Interviewer: What is the target, and where does the binder sit?

Designer: It is an SRPBCC domain-containing protein from Acidobacteriota, possibly just one domain of it. A helical minibinder lies across a group of its strands and their neighbouring loops. All structures and binding outcomes here are computed, not measured.

Interviewer: The target sequence is: MEDPVVRSVVVRAPAERVFSAFVEVEEVLHWLADGAVIGARPGGSWGLGWYADPDSDAGYTLRGVFEAFEPPSRLVVSGLTFSAPEGPELGPMRLTVEFDGSEGDGTRVVVTQEGMGEAPPWDEFRAGVGPGWERILSDLKGWLEEGRALPGR

The starting binder is: MKIKKRYEEADEEEKEYAKKAVKEFMEMSTEEQLEYFKKKLRKKSKDKDDEEIEERAKKLLKKVKLYKFFFKNDPNDEDFLEQFRDFIESV

Here is the predicted structure of the unmutated complex.
Amino acid sequence: MEDPVVRSVVVRAPAERVFSAFVEVEEVLHWLADGAVIGARPGGSWGLGWYADPDSDAGYTLRGVFEAFEPPSRLVVSGLTFSAPEGPELGPMRLTVEFDGSEGDGTRVVVTQEGMGEAPPWDEFRAGVGPGWERILSDLKGWLEEGRALPGR
Amino acid sequence: MKIKKRYEEADEEEKEYAKKAVKEFMEMSTEEQLEYFKKKLRKKSKDKDDEEIEERAKKLLKKVKLYKFFFKNDPNDEDFLEQFRDFIESV
């Protein structure tokens, strides 16, 4: 049972560039989400959206507010809440992303997500968070190093 | 004090404008929203045919669907209101 969930990747890009990929709407839409509402400042919104399927009006959201916004090294999203087309909202959670550009030619990105419950409906959600961040961080690396956007981007 | 109050009033007026603009757009039917986008796209490019305009307008409507999720969750979110207002006005 994993809480906090911690995942990391090294991306061959400066910390400023990697930080920007998490907080600029136009960047986020390439590698992370189908839609975004972001106020890149302390207290601003960090909201992401995904279509549930190509032909549906249903979608998922993950949203919170910046508790910390310290470019290029650190951000914290608090009040983090996940919403699916059906079912209760899940939250509040906390997401911390740290960017360490002091090593060689790259930036180490460490994502920490915490505050997940143990009772249903949390159990399926919680089990997917670690694998989900592994895939998401791989997509980040692909976007920044190779220009590889998500399908349809 | 008076200068500070004027800044607060101007900021509040922009917020109220954004709320009103978003509300008016969200109260439109899907067909009305489609026509809204078609009209704006036609103004920008007189040479495009009707099928191209309709396809582009439908893509813009898909973005509206995602914004509706944020609207539903918090219709008064200032970042949402500013970004969505800019989106619908800049087409």
């Amino acid at each position: 049972m994993e809480d906090p969930v911690v995942r990391s990747v090294v991306v061959r890009a400066p910390a400023e560039r990697v930080f920007s990929a998490f907080v600029e709407v136009e960047e986020v839409l390439h590698w992370l989400a189908d839609g975004a509402v972001i106020g890149a400042r302390p207290g601003g919104s960090w909201g992401l959206g995904w279509y549930a399927d190509p032909d549906s009006d249903a979608g998922y959201t993950l949203r919170g507010v910046f508790e910390a916004f310290e470019p290029p090294s650190r951000l914290v999203v608090s009040g983090l809440t996940f919403s699916a087309p059906e079912g209760p909202e899940l939250g509040p959670m906390r997401l911390t992303v740290e960017f360490d550009g002091s090593e060689g030619d790259g930036t180490r990105v460490v994502v920490t997500q915490e505050g997940m419950g143990e009772a249903p409906p949390w159990d399926e959600f919680r089990a997917g968070v670690g694998p989900g961040w592994e895939r998401i961080l791989s997509d980040l690396k692909g976007w920044l190093e190779e220009g590889r956007a998500l399908p349809g981007r | 004090m008076k200068i500070k109050k004027r800044y607060e009033e101007a900021d509040e007026e922009e917020k109220e404008y954004a709320k009103k603009a978003v509300k008016e757009f969200m109260e439109m039917s899907t067909e009305e929203q489609l026509e809204y986008f078609k009209k704006k796209l036609r103004k920008k490019s007189k040479d495009k045919d009707d099928e191209e305009i309709e396809e582009r307008a439908k893509k813009l409507l898909k973005k509206v669907k995602l914004y509706k999720f944020f609207f539903k969750n918090d219709p008064n979110d200032e970042d949402f209101l500013e970004q969505f207002r800019d989106f619908i006005e800049s087409v």

Each variant is compared with the baseline, the best design so far. Weaker or stronger: the binder with Phe70Ile/Asp79Pro?

Designer: Weaker, the prediction says. In the binder's third helix, Phe70 covers the target's Gly35, Ala36, Val37, Gly47 and Leu48; isoleucine no longer reaches Ala36 or Val37. In the fourth helix, proline gives up Asp79's salt bridge to target Arg41 and hydrogen bond to the Ser45 backbone. Either edit could be responsible.

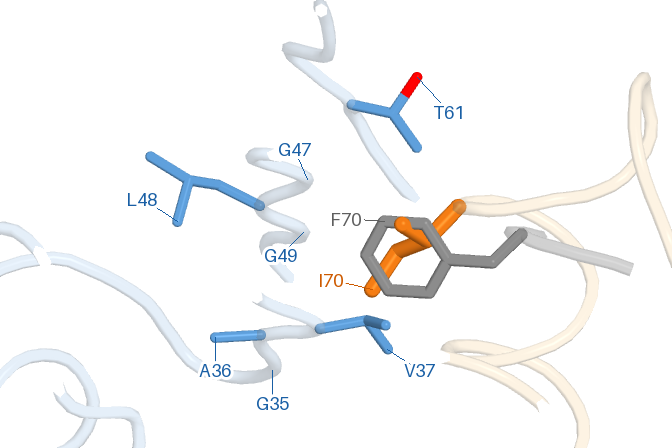
Phe70Ile near target Gly35, Val37 and Gly47, with the old side chain gray, the new one orange and target residues blue. Here and below, any dashes link polar atoms that lie close in one sampled model; the text follows the consensus of the predictions, so the two can differ.

Interviewer: Would the Asp79Leu variant outcompete the baseline?

Designer: No, it is predicted to lose badly. Leucine can replace neither the salt bridge to target Arg41 nor the side-chain hydrogen bonding of aspartate, and no reliable binding arrangement emerges. That suggests Asp79 is a polar anchor.

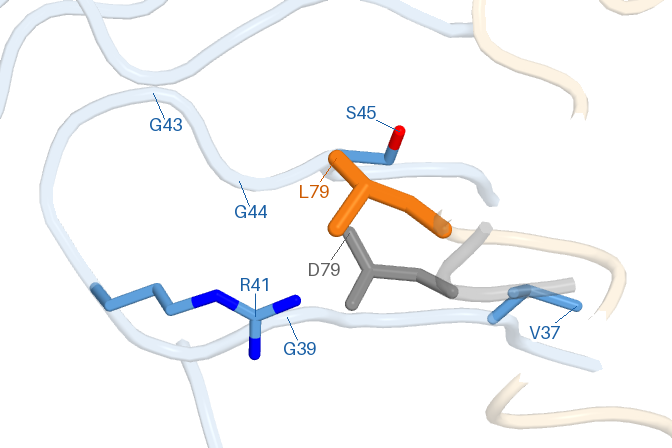
Asp79Leu with target Gly39, Arg41 and Ser45.

Interviewer: After Phe69Asp, does the binder hold the target more or less avidly?

Designer: More avidly, by prediction, so this becomes the baseline. The third-helix phenylalanine rests against target Ala58, Gly59 and Thr61, whereas aspartate only grazes that area. Meanwhile, binder Tyr67 gains a hydrogen bond to the target's Ala36 backbone, and binder Phe70 reaches Gly49 and Thr61. Removing the ring may let its neighbours settle better.

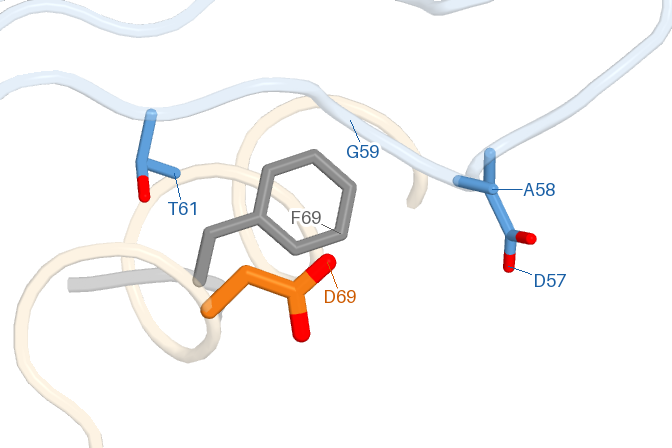
Phe69Asp with target Asp57, Ala58, Gly59 and Thr61.

Interviewer: Does Leu66Gln gain or lose affinity?

Designer: It loses predicted affinity. Leu66, in the third helix, nestles against target Asp34, Gly49, Trp50 and Tyr51; glutamine keeps only Tyr51. The binder shifts, losing its Tyr67 hydrogen bond and bringing its Asp69 near the like-charged target Asp57. This partly aromatic patch seems to prefer a nonpolar partner.

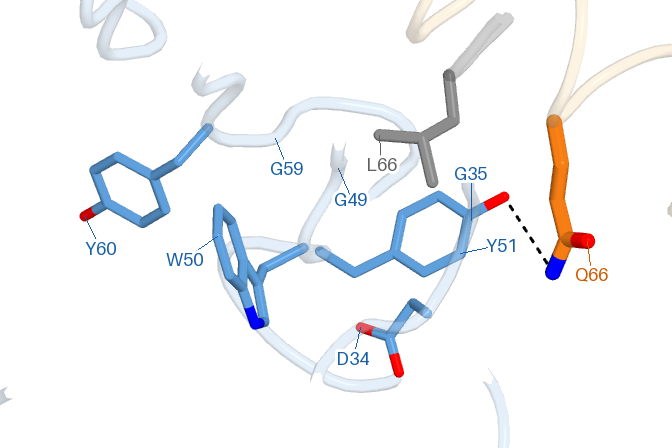
Leu66Gln with target Asp34, Gly49, Trp50 and Tyr51.

Interviewer: Quick check on Lys65Asn/Gln83Asn: gain, loss, or wash?

Designer: A predicted gain, and both edits carry forward. In the third helix, Asn65 adds a hydrogen bond to target Asp57, which lysine merely touches in the preceding baseline. In the fourth, Asn83 preserves glutamine's contact with target Val37 and hydrogen bond to the Ile38 backbone. Further off, binder Arg6 pairs with target Glu24, and binder Tyr7 meets Val23 and Ala40. Neither edit can be credited alone.

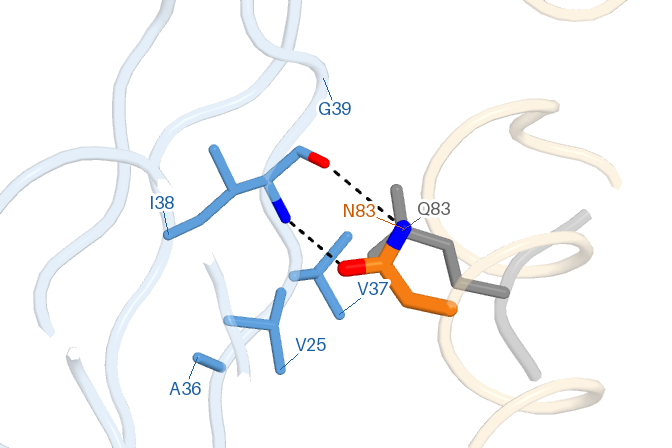
Gln83Asn with target Ala36, Val37 and Ile38.

Interviewer: Where does Lys62Arg/Tyr67Phe land relative to the baseline?

Designer: Below it, as modelled. Arg62, in the third helix, keeps lysine's contacts with target Tyr51, Asp53 and Pro54, adding a hydrogen bond to the Ser56 backbone and a salt bridge to Asp57. But Phe67, lacking tyrosine's hydroxyl, loses the bond to the target's Ala36 backbone and touches only Val37. That loss may outweigh the additions.

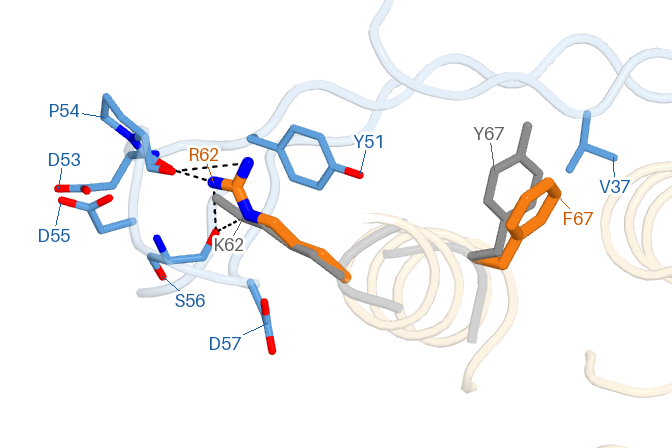
Lys62Arg/Tyr67Phe with target Val37, Tyr51, Ser56 and Asp57.

Interviewer: Weaker or stronger with Leu66Ile/Asp74Trp?

Designer: Weaker, in the model. Ile66 trades target Asp34 for Gly49 and Trp50. In the loop after the third helix, Trp74 spreads over target Val37, Ser45, Gly47 and Arg63 but sacrifices aspartate's salt bridge to Arg63. The binder's Arg6 and Tyr7 contacts noted earlier also go. Broader coverage apparently fails to compensate.

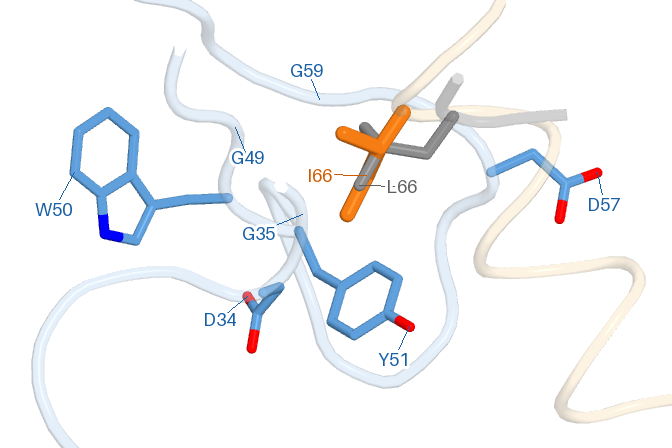
Leu66Ile with target Asp34, Gly49, Trp50 and Tyr51.

Interviewer: Would Lys62Arg alone outcompete the baseline?

Designer: Plausibly not; the predictions look evenly matched, and lysine stays. Arginine again adds links to target Ser56 and Asp57, perhaps worth little on an exposed loop. This points to Tyr67Phe as the likely liability in the earlier pair.

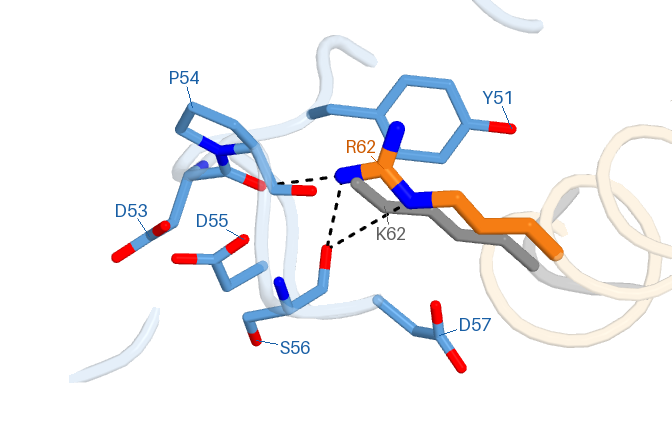
Lys62Arg with target Tyr51, Asp53, Ser56 and Asp57.

Interviewer: After Pro75Ser/Val91Ile, is binding more or less avid?

Designer: Far less avid, the prediction indicates. Neither position, one in a binder loop and the other at the chain's end, touches the target consistently before or after. Binder Arg6 and Tyr7 lose contacts, but nothing local explains so large a drop. Proline might normally stiffen that loop.

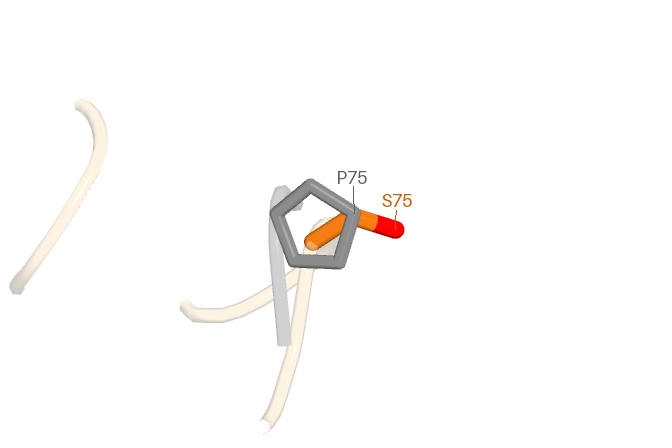
Pro75Ser, with no target residue close enough to draw.

Interviewer: Does Leu66Ile by itself gain or lose affinity?

Designer: It loses computed affinity. Isoleucine keeps target Asp34 and Tyr51 and adds Gly49, yet binder Lys63 loses its backbone hydrogen bond to Tyr51, and binder Phe70 and Phe71 slip off Ala36 and Val37, respectively. Branching close to the backbone may seat the helix less well, so being nonpolar seems insufficient.

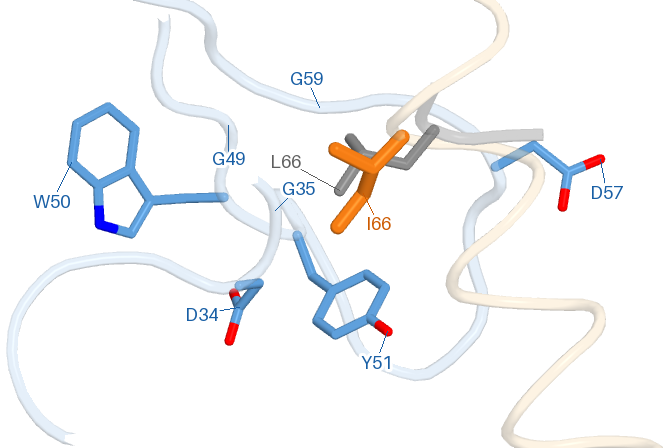
Leu66Ile with target Asp34, Gly49 and Tyr51.

Interviewer: And Lys62Arg/Leu66Ile: gain, loss, or wash?

Designer: A predicted loss. Arg62 adds a bond to the target's Ser56 backbone, and Ile66 adds Gly49 and Trp50, but binder Tyr67 and Phe70 both lose their close fit against target Ala36. Given the single edits, isoleucine is the likelier cause.

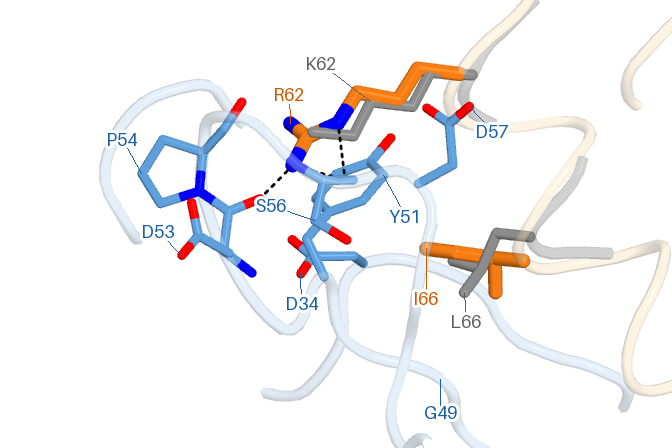
Lys62Arg/Leu66Ile with target Asp34, Gly49, Tyr51 and Ser56.

Interviewer: Where does Lys62Arg/Asp74Trp land?

Designer: Below the baseline, by prediction. Arg62 gains target Ser56 and Asp57 while dropping its bond to Pro54. Trp74 leans on target Arg63 without the charge pairing that aspartate supplies. Since Lys62Arg alone is neutral, suspicion falls on tryptophan.

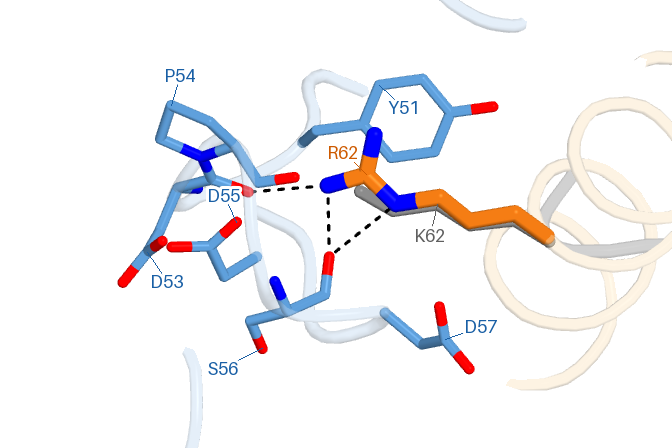
Lys62Arg with target Asp53, Pro54, Ser56 and Asp57.

Interviewer: Weaker or stronger with Leu66Ile/Tyr67Phe?

Designer: Predicted weaker. Ile66 picks up target Gly35 and Gly49, while Phe67 gives up Gly35 and Ala36, hydrogen bond included. Binder Arg6 and Tyr7 lose contacts too. Both edits may contribute.

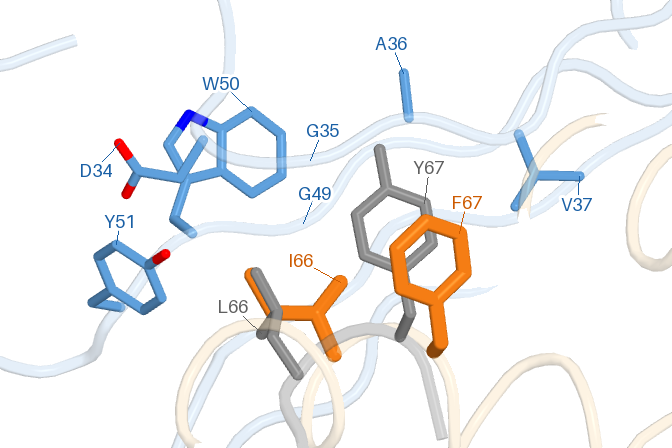
Leu66Ile/Tyr67Phe with target Gly35, Ala36, Val37 and Tyr51.

Interviewer: Would Asp77Asn outcompete the baseline?

Designer: No, it is expected to lose. Asp77, in the loop before the binder's fourth helix, only brushes target Ser45, whereas asparagine hydrogen-bonds to it. However, the binder's Arg6 and Tyr7 come away from target Glu24, Val23 and Ala40. The local contacts don't explain the decline, though negative charge may help near the target's arginines.

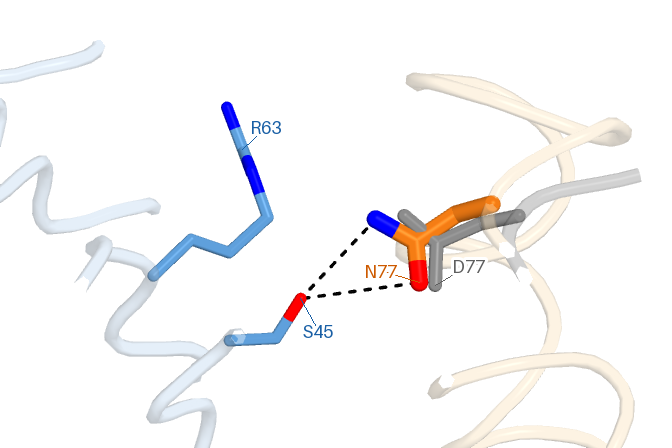
Asp77Asn with target Ser45 and Arg63.

Interviewer: After Asp74Trp alone, is binding more or less avid?

Designer: Much less avid, as computed. The salt bridge to target Arg63 becomes a simple contact, and binder Lys62 and Lys63 lose hydrogen bonds to target Asp53 and Tyr51, respectively. Every Trp74 variant falls short, suggesting the charge pair matters, although the contacts leave unclear why this one falls furthest.

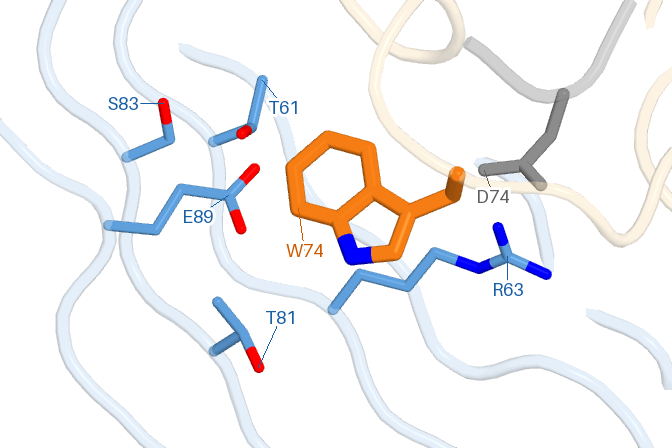
Asp74Trp near target Thr61 and Arg63, with the old binder laid onto the new pose.

Interviewer: Which design comes out best overall?

Designer: The one carrying Lys65Asn/Phe69Asp/Gln83Asn. It is predicted to bind better than the start, with a confidently modelled interface.

Its sequence is: MKIKKRYEEADEEEKEYAKKAVKEFMEMSTEEQLEYFKKKLRKKSKDKDDEEIEERAKKLLKKVNLYKDFFKNDPNDEDFLENFRDFIESV

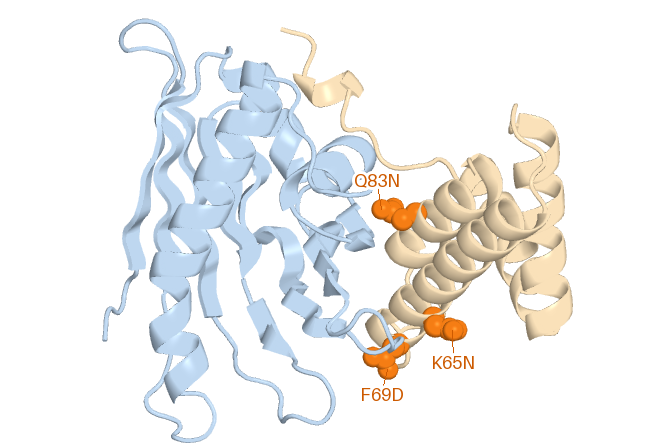
The final complex, with the target pale blue, the binder pale orange and side chains that differ from the start as orange spheres.

Interviewer: What does this target want from a binder?

Designer: The predictions favor a nonpolar and aromatic centre on its strands: binder Leu66 against target Tyr51, Tyr67 bonding to the Ala36 backbone, and Phe70, Phe71 and Phe80 around Val37. Beside that centre, they favor acidic side chains, binder Asp74 facing target Arg63 and Asp79 facing Arg41.

At the edges, binder position 62 accepts lysine or arginine, position 69 does better with aspartate than phenylalanine, and asparagines at 65 and 83 help as a pair. Binder Arg6 and Tyr7 extend the interface to target Glu24 and Val23, though neither is edited directly.

The predictions argue against nonpolar replacements for binder Asp74 or Asp79, glutamine or isoleucine at 66, asparagine at 77, the Pro75Ser/Val91Ile pair and probably removing Tyr67's hydroxyl. Extra contacts at an edited position often come with losses elsewhere, so judge the whole interface.